# A minibinder against Hydra NADH dehydrogenase 1 beta subunit 7

The target was NADH dehydrogenase [ubiquinone] 1 beta subcomplex subunit 7 from Hydra vulgaris.

Target sequence: MNPPSFLPDEPPRKMVLSQKEMMDAEIPLKFRDYCAHLYIPLRKCRIETKMMPWACKHEKHEWEECEVADYYRRMRDKHRENLKKQAENKAGQV

Starting minibinder sequence: ESREEEMARLMEESGKLFEKVGISENAEEFQDAISDVFDDFFKKNRGVSLSDPRVQRAKRRIVDIAKSYGMDSPEMIKLQLKMFEFMVQQ

This is the structural model for those sequences.
Amino acid sequence: MNPPSFLPDEPPRKMVLSQKEMMDAEIPLKFRDYCAHLYIPLRKCRIETKMMPWACKHEKHEWEECEVADYYRRMRDKHRENLKKQAENKAGQV
Amino acid sequence: ESREEEMARLMEESGKLFEKVGISENAEEFQDAISDVFDDFFKKNRGVSLSDPRVQRAKRRIVDIAKSYGMDSPEMIKLQLKMFEFMVQQ
């Protein structure tokens, strides 16, 4: 799959939870990201349902959807940086 | 034993086992991977017998996941497989 040759700017994202909020909720460091606010209800549901593998589908879906969106946003941001560097290199050529 | 009683027993067993091992990020990742196997299997398959090769492949996948997360005590593996078989028989 070929990446696009043009990718519009996107607005800056804001973390929903502060570092203090994530620390107070004892969120694992791995999950202290843009989706942490969705992790809290997922963990609560898992504890309440005794870790049954068929439970918590809504909470899991909400959290996973956010994580996927975060992943693809990071990929688009990386691609924008690459296009910017390519444009700067071309502008510097004689 | 009724299906409701079996479900309650599985929940009790699961709660005790996860309390013993702890609800760490590793345990949650393990559970996420297991739930994906359940979701994928039951989206695609209905009314299959326990002897069906698709059931056996899913069981092998469950064991492989347990090993990869270090969640592979005999009790944990038995529990996950019992829960899977319970759902196959629904």

All structures and binding outcomes described here were computed, and none was measured.

## Helix 2 and its neighbours

The first variant, S35V in binder helix 2, made the modelled interaction stronger and was carried forward. Serine had only grazed target P53 and K60, whereas valine rested against both. Its branched hydrocarbon probably suited the proline ring and the nonpolar stem of the lysine. The gain came even though binder Q31 and I34 lost contact with target P53, and binder D32 lost a backbone hydrogen bond to target K60.

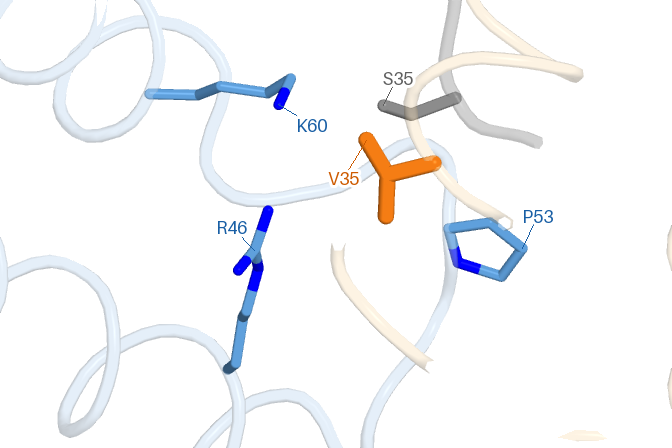
S35V, with the old side chain in gray, the new one in orange, and target R46, P53 and K60 in blue. Only one of the repeated predictions is pictured each time, with dashes for its possible hydrogen bonds; the text goes by what most predictions agree on, which may be fewer bonds.

Combining L10I in helix 1 with E25F in helix 2 left the modelled interaction far weaker. Binder I10 made fuller contact with target M52. Binder F25 lay against target P28 and K30 but lacked the glutamate's hydrogen bond to the backbone of target L29, and binder D39 lost its salt bridge to target K57. These polar losses may have mattered, though neither replacement was tested alone.

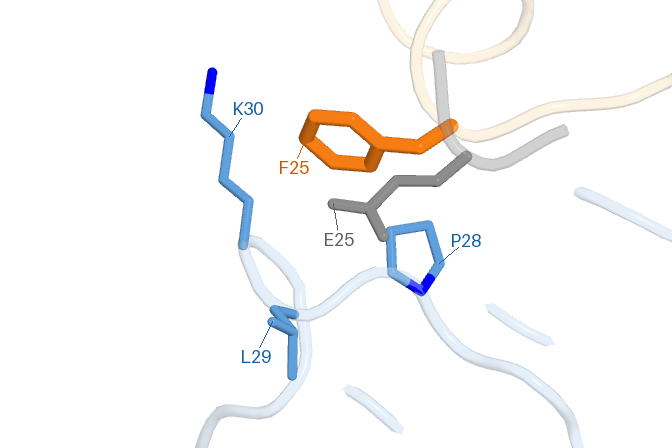
E25F beside target P28, L29 and K30.

## Around the target's M51 to W54 loop

With F38D in helix 2 and M83A in helix 4, the modelled interaction weakened sharply. Binder F38 had leaned on target P53, which aspartate scarcely reached. Binder M83 had spanned target M52, P53 and W54, while alanine met only the proline. Together the replacements probably stripped nonpolar cover from this hydrophobic loop and put a poorly accommodated charge beside it.

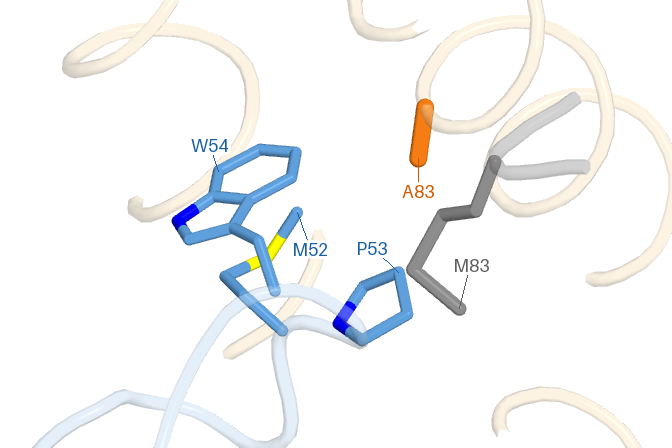
M83A beside target M52, P53 and W54.

M83F also gave a much weaker modelled interaction than the best design so far. Phenylalanine touched target M52, P53 and W54 just as methionine had, so the contacts did not explain the loss. One possibility is that a flexible chain fitted this surface better than a rigid ring.

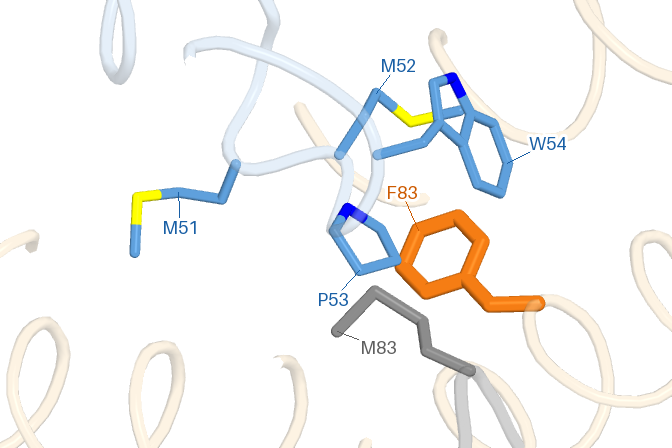
M83F with target M51, M52, P53 and W54.

Q31H in helix 2 left the modelled interaction about the same and was not kept. Glutamine had touched target M51 and hydrogen-bonded to its backbone. Histidine gave up that bond but lay against both M51 and target R46, apparently an even exchange.

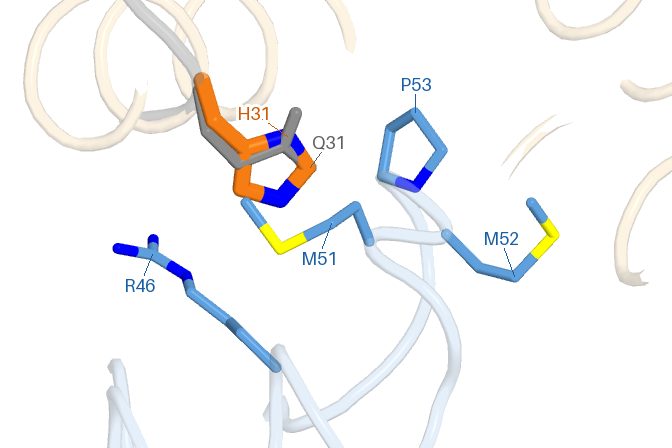
Q31H near target R46, M51, M52 and P53.

The modelled interaction hardly changed with F18Y in helix 1, and phenylalanine stayed. Both rings rested on target M51, suggesting that the added hydroxyl was tolerated but had little to contribute.

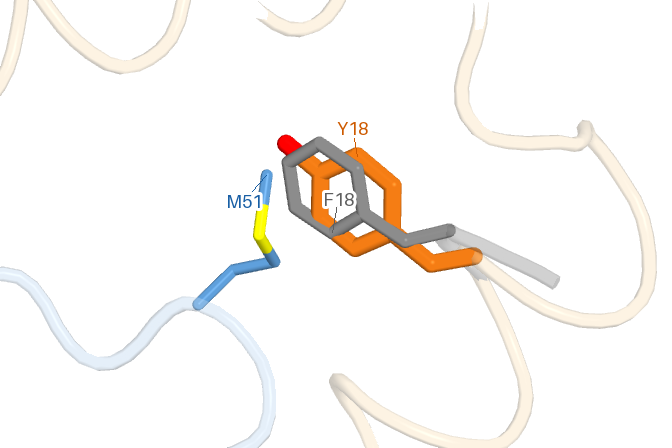
F18Y next to target M51.

At the same position, F18L made the modelled interaction far weaker. Leucine still met target M51 and also reached K50, but binder I23 lost contact with target M51, as did binder M83 with target W54. Since tyrosine had been tolerated, a broad aromatic ring may have helped seat the surrounding binder residues on the loop.

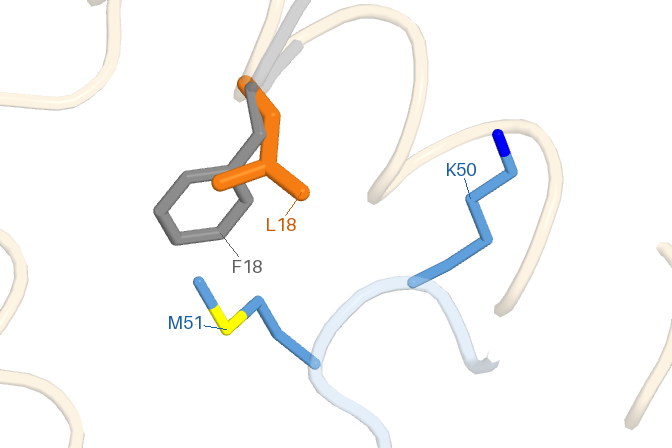
F18L next to target K50 and M51.

Pairing I23V, in the loop after binder helix 1, with Q31H strengthened the modelled interaction, and both replacements joined S35V in the best design so far. Isoleucine had touched target M51, while valine had no lasting target contact. Binder H31 again traded the backbone hydrogen bond for contact with target R46. Further along helix 2, I34 gained contact with target P53, and F38 with target W54.

Because Q31H alone had made little difference, the gain appeared to need I23V, either by itself or in cooperation with histidine. A shorter side chain may have let helix 2 settle more closely on the target loop.

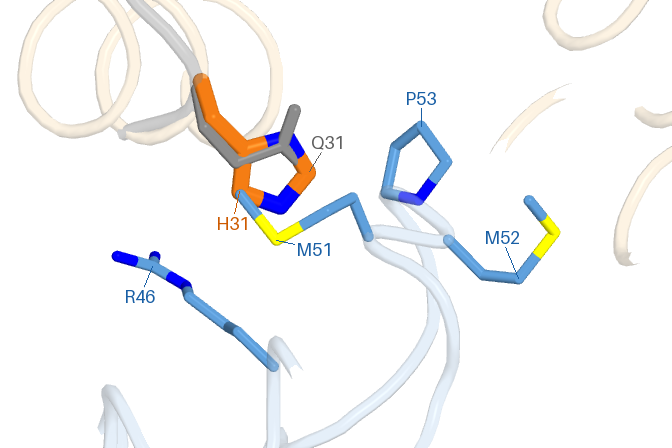
Q31H in the variant also carrying I23V, with target R46, M51, M52 and P53.

## The acidic face of helix 2 and nearby helix 1

F18M together with D32E weakened the modelled interaction. Binder M18 kept the contact with target M51 and added K50, much as leucine had. Binder E32 preserved the aspartate's salt bridges to target R46 and K60 and its contact with W63, but no longer nestled against R46, and its charge lay near target E64. Either that repulsion or the missing aromatic ring could have been responsible.

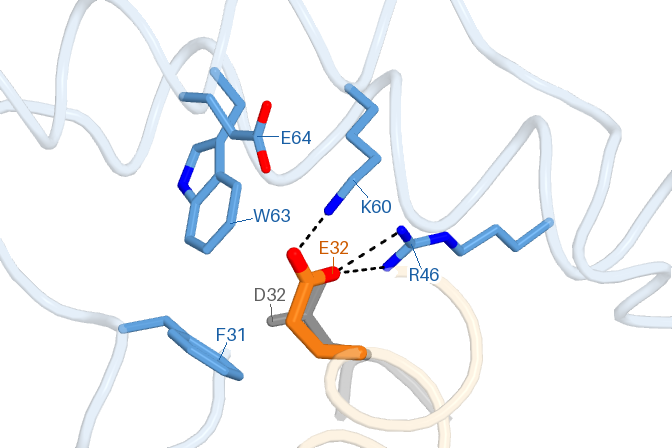
D32E among target F31, R46, K60, W63 and E64.

The single replacement D32F likewise produced a weaker modelled interaction. The ring kept contact with target R46 and W63 and extended to target F31, Y39 and L42, but it could not form the salt bridges to R46 and K60. Although binder D39 picked up a bridge to K60, charge pairing at position 32 seemed to be worth more than wider nonpolar contact.

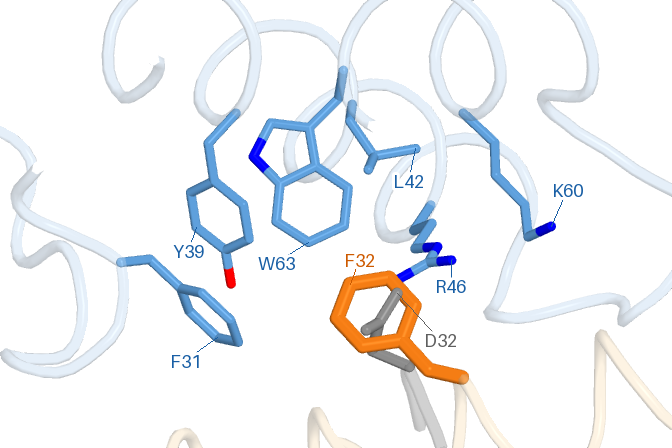
D32F among target F31, Y39, L42, R46, K60 and W63.

A variant carrying M7Y in helix 1 and E28Y in helix 2 made the modelled interaction weaker. Binder Y7 touched target W54, as methionine had. Binder E28 had contacted target P28 and Y39, with a hydrogen bond to Y39 and a salt bridge to R43. Tyrosine instead hydrogen-bonded to R43 and lay along target R43, I47 and M51. The loss could not be assigned to either tyrosine alone.

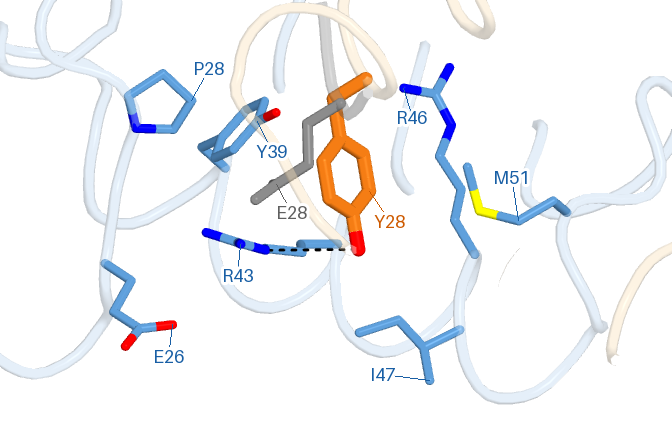
E28Y with target residues including P28, Y39, R43, I47 and M51.

The modelled interaction became far weaker with G15Y in helix 1 and D36L in helix 2. Binder G15 had sat at the very edge of contact with target K50, and binder D36 had formed a salt bridge with target K60 despite the nearby negative charge of E64. The variant could not be placed reliably on the target, so its contacts were unknown. Crowding at the former glycine and removal of the salt bridge were both plausible causes.

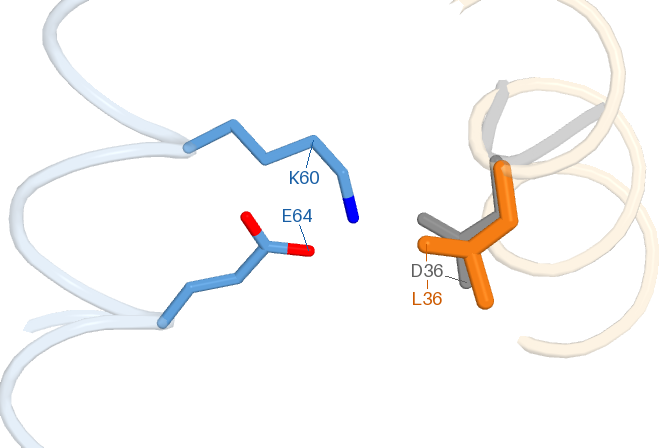
D36L near target K60 and E64, with the variant superimposed on the earlier design's pose.

E28F on its own left the modelled interaction essentially unchanged, so glutamate was retained. Phenylalanine gave up the hydrogen bond to target Y39 and the salt bridge to R43, but spread across target F31, Y39, L42, R43, R46 and W63. Binder V23 also gained a backbone hydrogen bond to target R43 and contact with M51. Here, unlike at position 32, the new contacts apparently made up for the lost charge pairing.

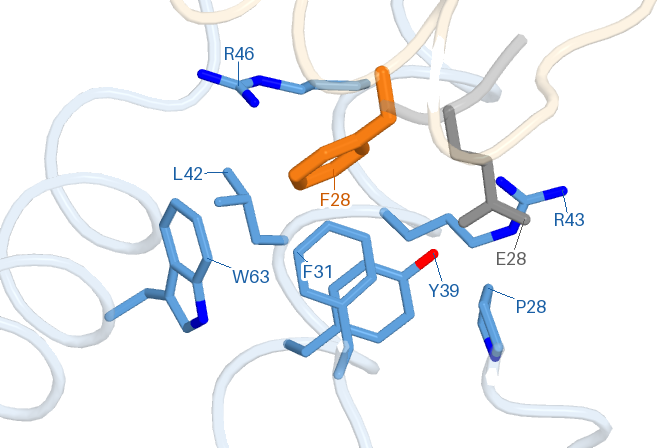
E28F among target P28, F31, Y39, L42, R43, R46 and W63.

E28K with V35I greatly weakened the modelled interaction. The binder moved to a different placement, in which K28 left the site around target R43 and formed salt bridges with target D33, E67 and D70, close to the like charge of R74. Binder I35 met target Y71, R74 and M75 instead of P53 and K60. Reversing the charge beside R43 may have disfavoured the original placement, although the larger side chain at position 35 could have contributed.

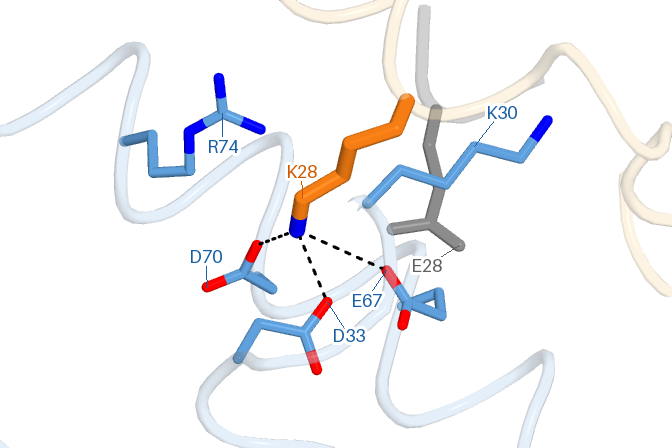
E28K with target K30, D33, E67, D70 and R74, with the old binder superimposed on the new pose.

## Binder positions facing target R46 and the K50 to W54 loop

Little happened to the modelled interaction with M7D, which was not carried forward. Methionine had rested on target W54, whereas aspartate only skimmed M52 and W54, and binder I34 lost contact with target P53. Tolerance of such a different side chain suggested that position 7 was peripheral.

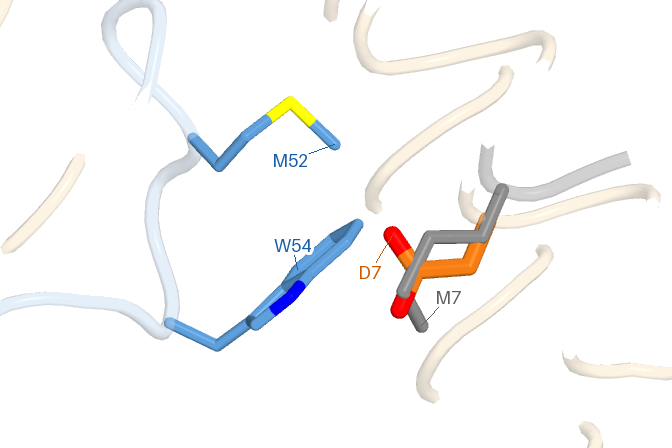
M7D near target M52 and W54.

H31K made the modelled interaction much weaker. Lysine touched target M51 and hydrogen-bonded to its backbone, as the original glutamine had, but lacked histidine's contact with target R46. Binder D32 also stopped resting against R46, and binder I34 against target P53. Since neutral glutamine had been acceptable with the same contacts, the likely problem was a positive charge near the arginine.

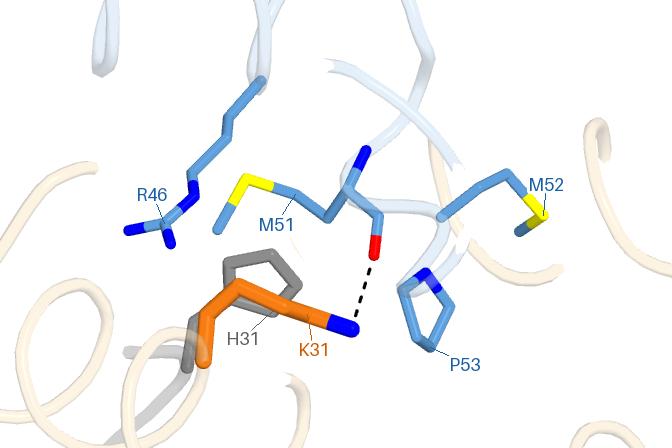
H31K beside target R46, M51, M52 and P53.

A far weaker modelled interaction also followed H31G. Glycine hardly reached target R46 and M51, both of which histidine had contacted. Binder I34 lost contact with target P53, and binder D39 lost its salt bridge to target K57. Removing the side chain probably left a gap, and glycine's flexibility may also have loosened helix 2.

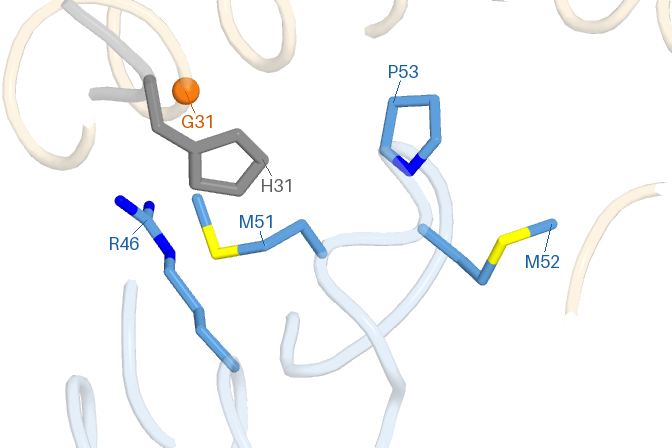
H31G beside target R46, M51, M52 and P53.

With M11I in helix 1, the modelled interaction stayed at about the same strength, and methionine was kept. Both side chains lay against target K50 and M52, so either hydrophobic shape seemed to serve. New contacts from binder E29 to target P28 and from binder D32 to target F31 brought no clear benefit.

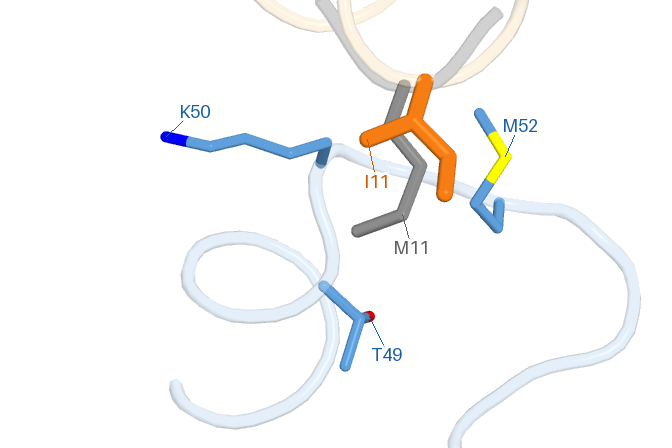
M11I near target T49, K50 and M52.

## The interface as a whole

The best design overall carried I23V, Q31H and S35V. Its modelled interaction was far stronger than that of the starting design, and its interface was predicted with confidence.

Final minibinder sequence: ESREEEMARLMEESGKLFEKVGVSENAEEFHDAIVDVFDDFFKKNRGVSLSDPRVQRAKRRIVDIAKSYGMDSPEMIKLQLKMFEFMVQQ

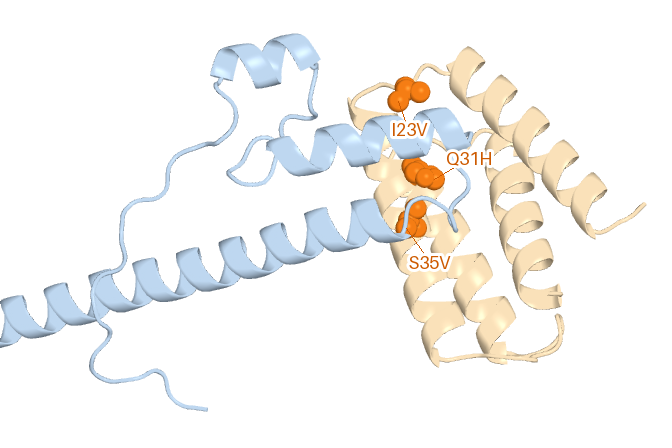
The final complex, with the target in pale blue, the binder in pale orange, and the side chains introduced by I23V, Q31H and S35V as orange spheres.

The predictions favoured a binder that covered the target's M51 to W54 loop with well-fitted nonpolar side chains. On the binder, this meant an aromatic ring at position 18, methionine at 83, and valine rather than serine at 35, with I34, F38, F86 and M87 completing the surface. Position 31, between target R46 and M51, suited glutamine or histidine, and the best result paired histidine with valine at 23. Positions 7 and 11 were more forgiving, accepting aspartate and isoleucine respectively.

Beside that loop, the predictions favoured an acidic face on binder helix 2, with E28, D32, D36 and D39 opposite target R43, R46, K60 and K57. Aspartate was preferred to phenylalanine at position 32, while position 28 accepted either glutamate or phenylalanine.

The clearest things to avoid, according to the predictions, were leucine at binder position 18, lysine or glycine at 31, and phenylalanine at 32 or 83. Large predicted losses also came with L10I plus E25F, F38D plus M83A, G15Y plus D36L, and E28K plus V35I, but those warnings applied to the pairs, since their members were never tested separately.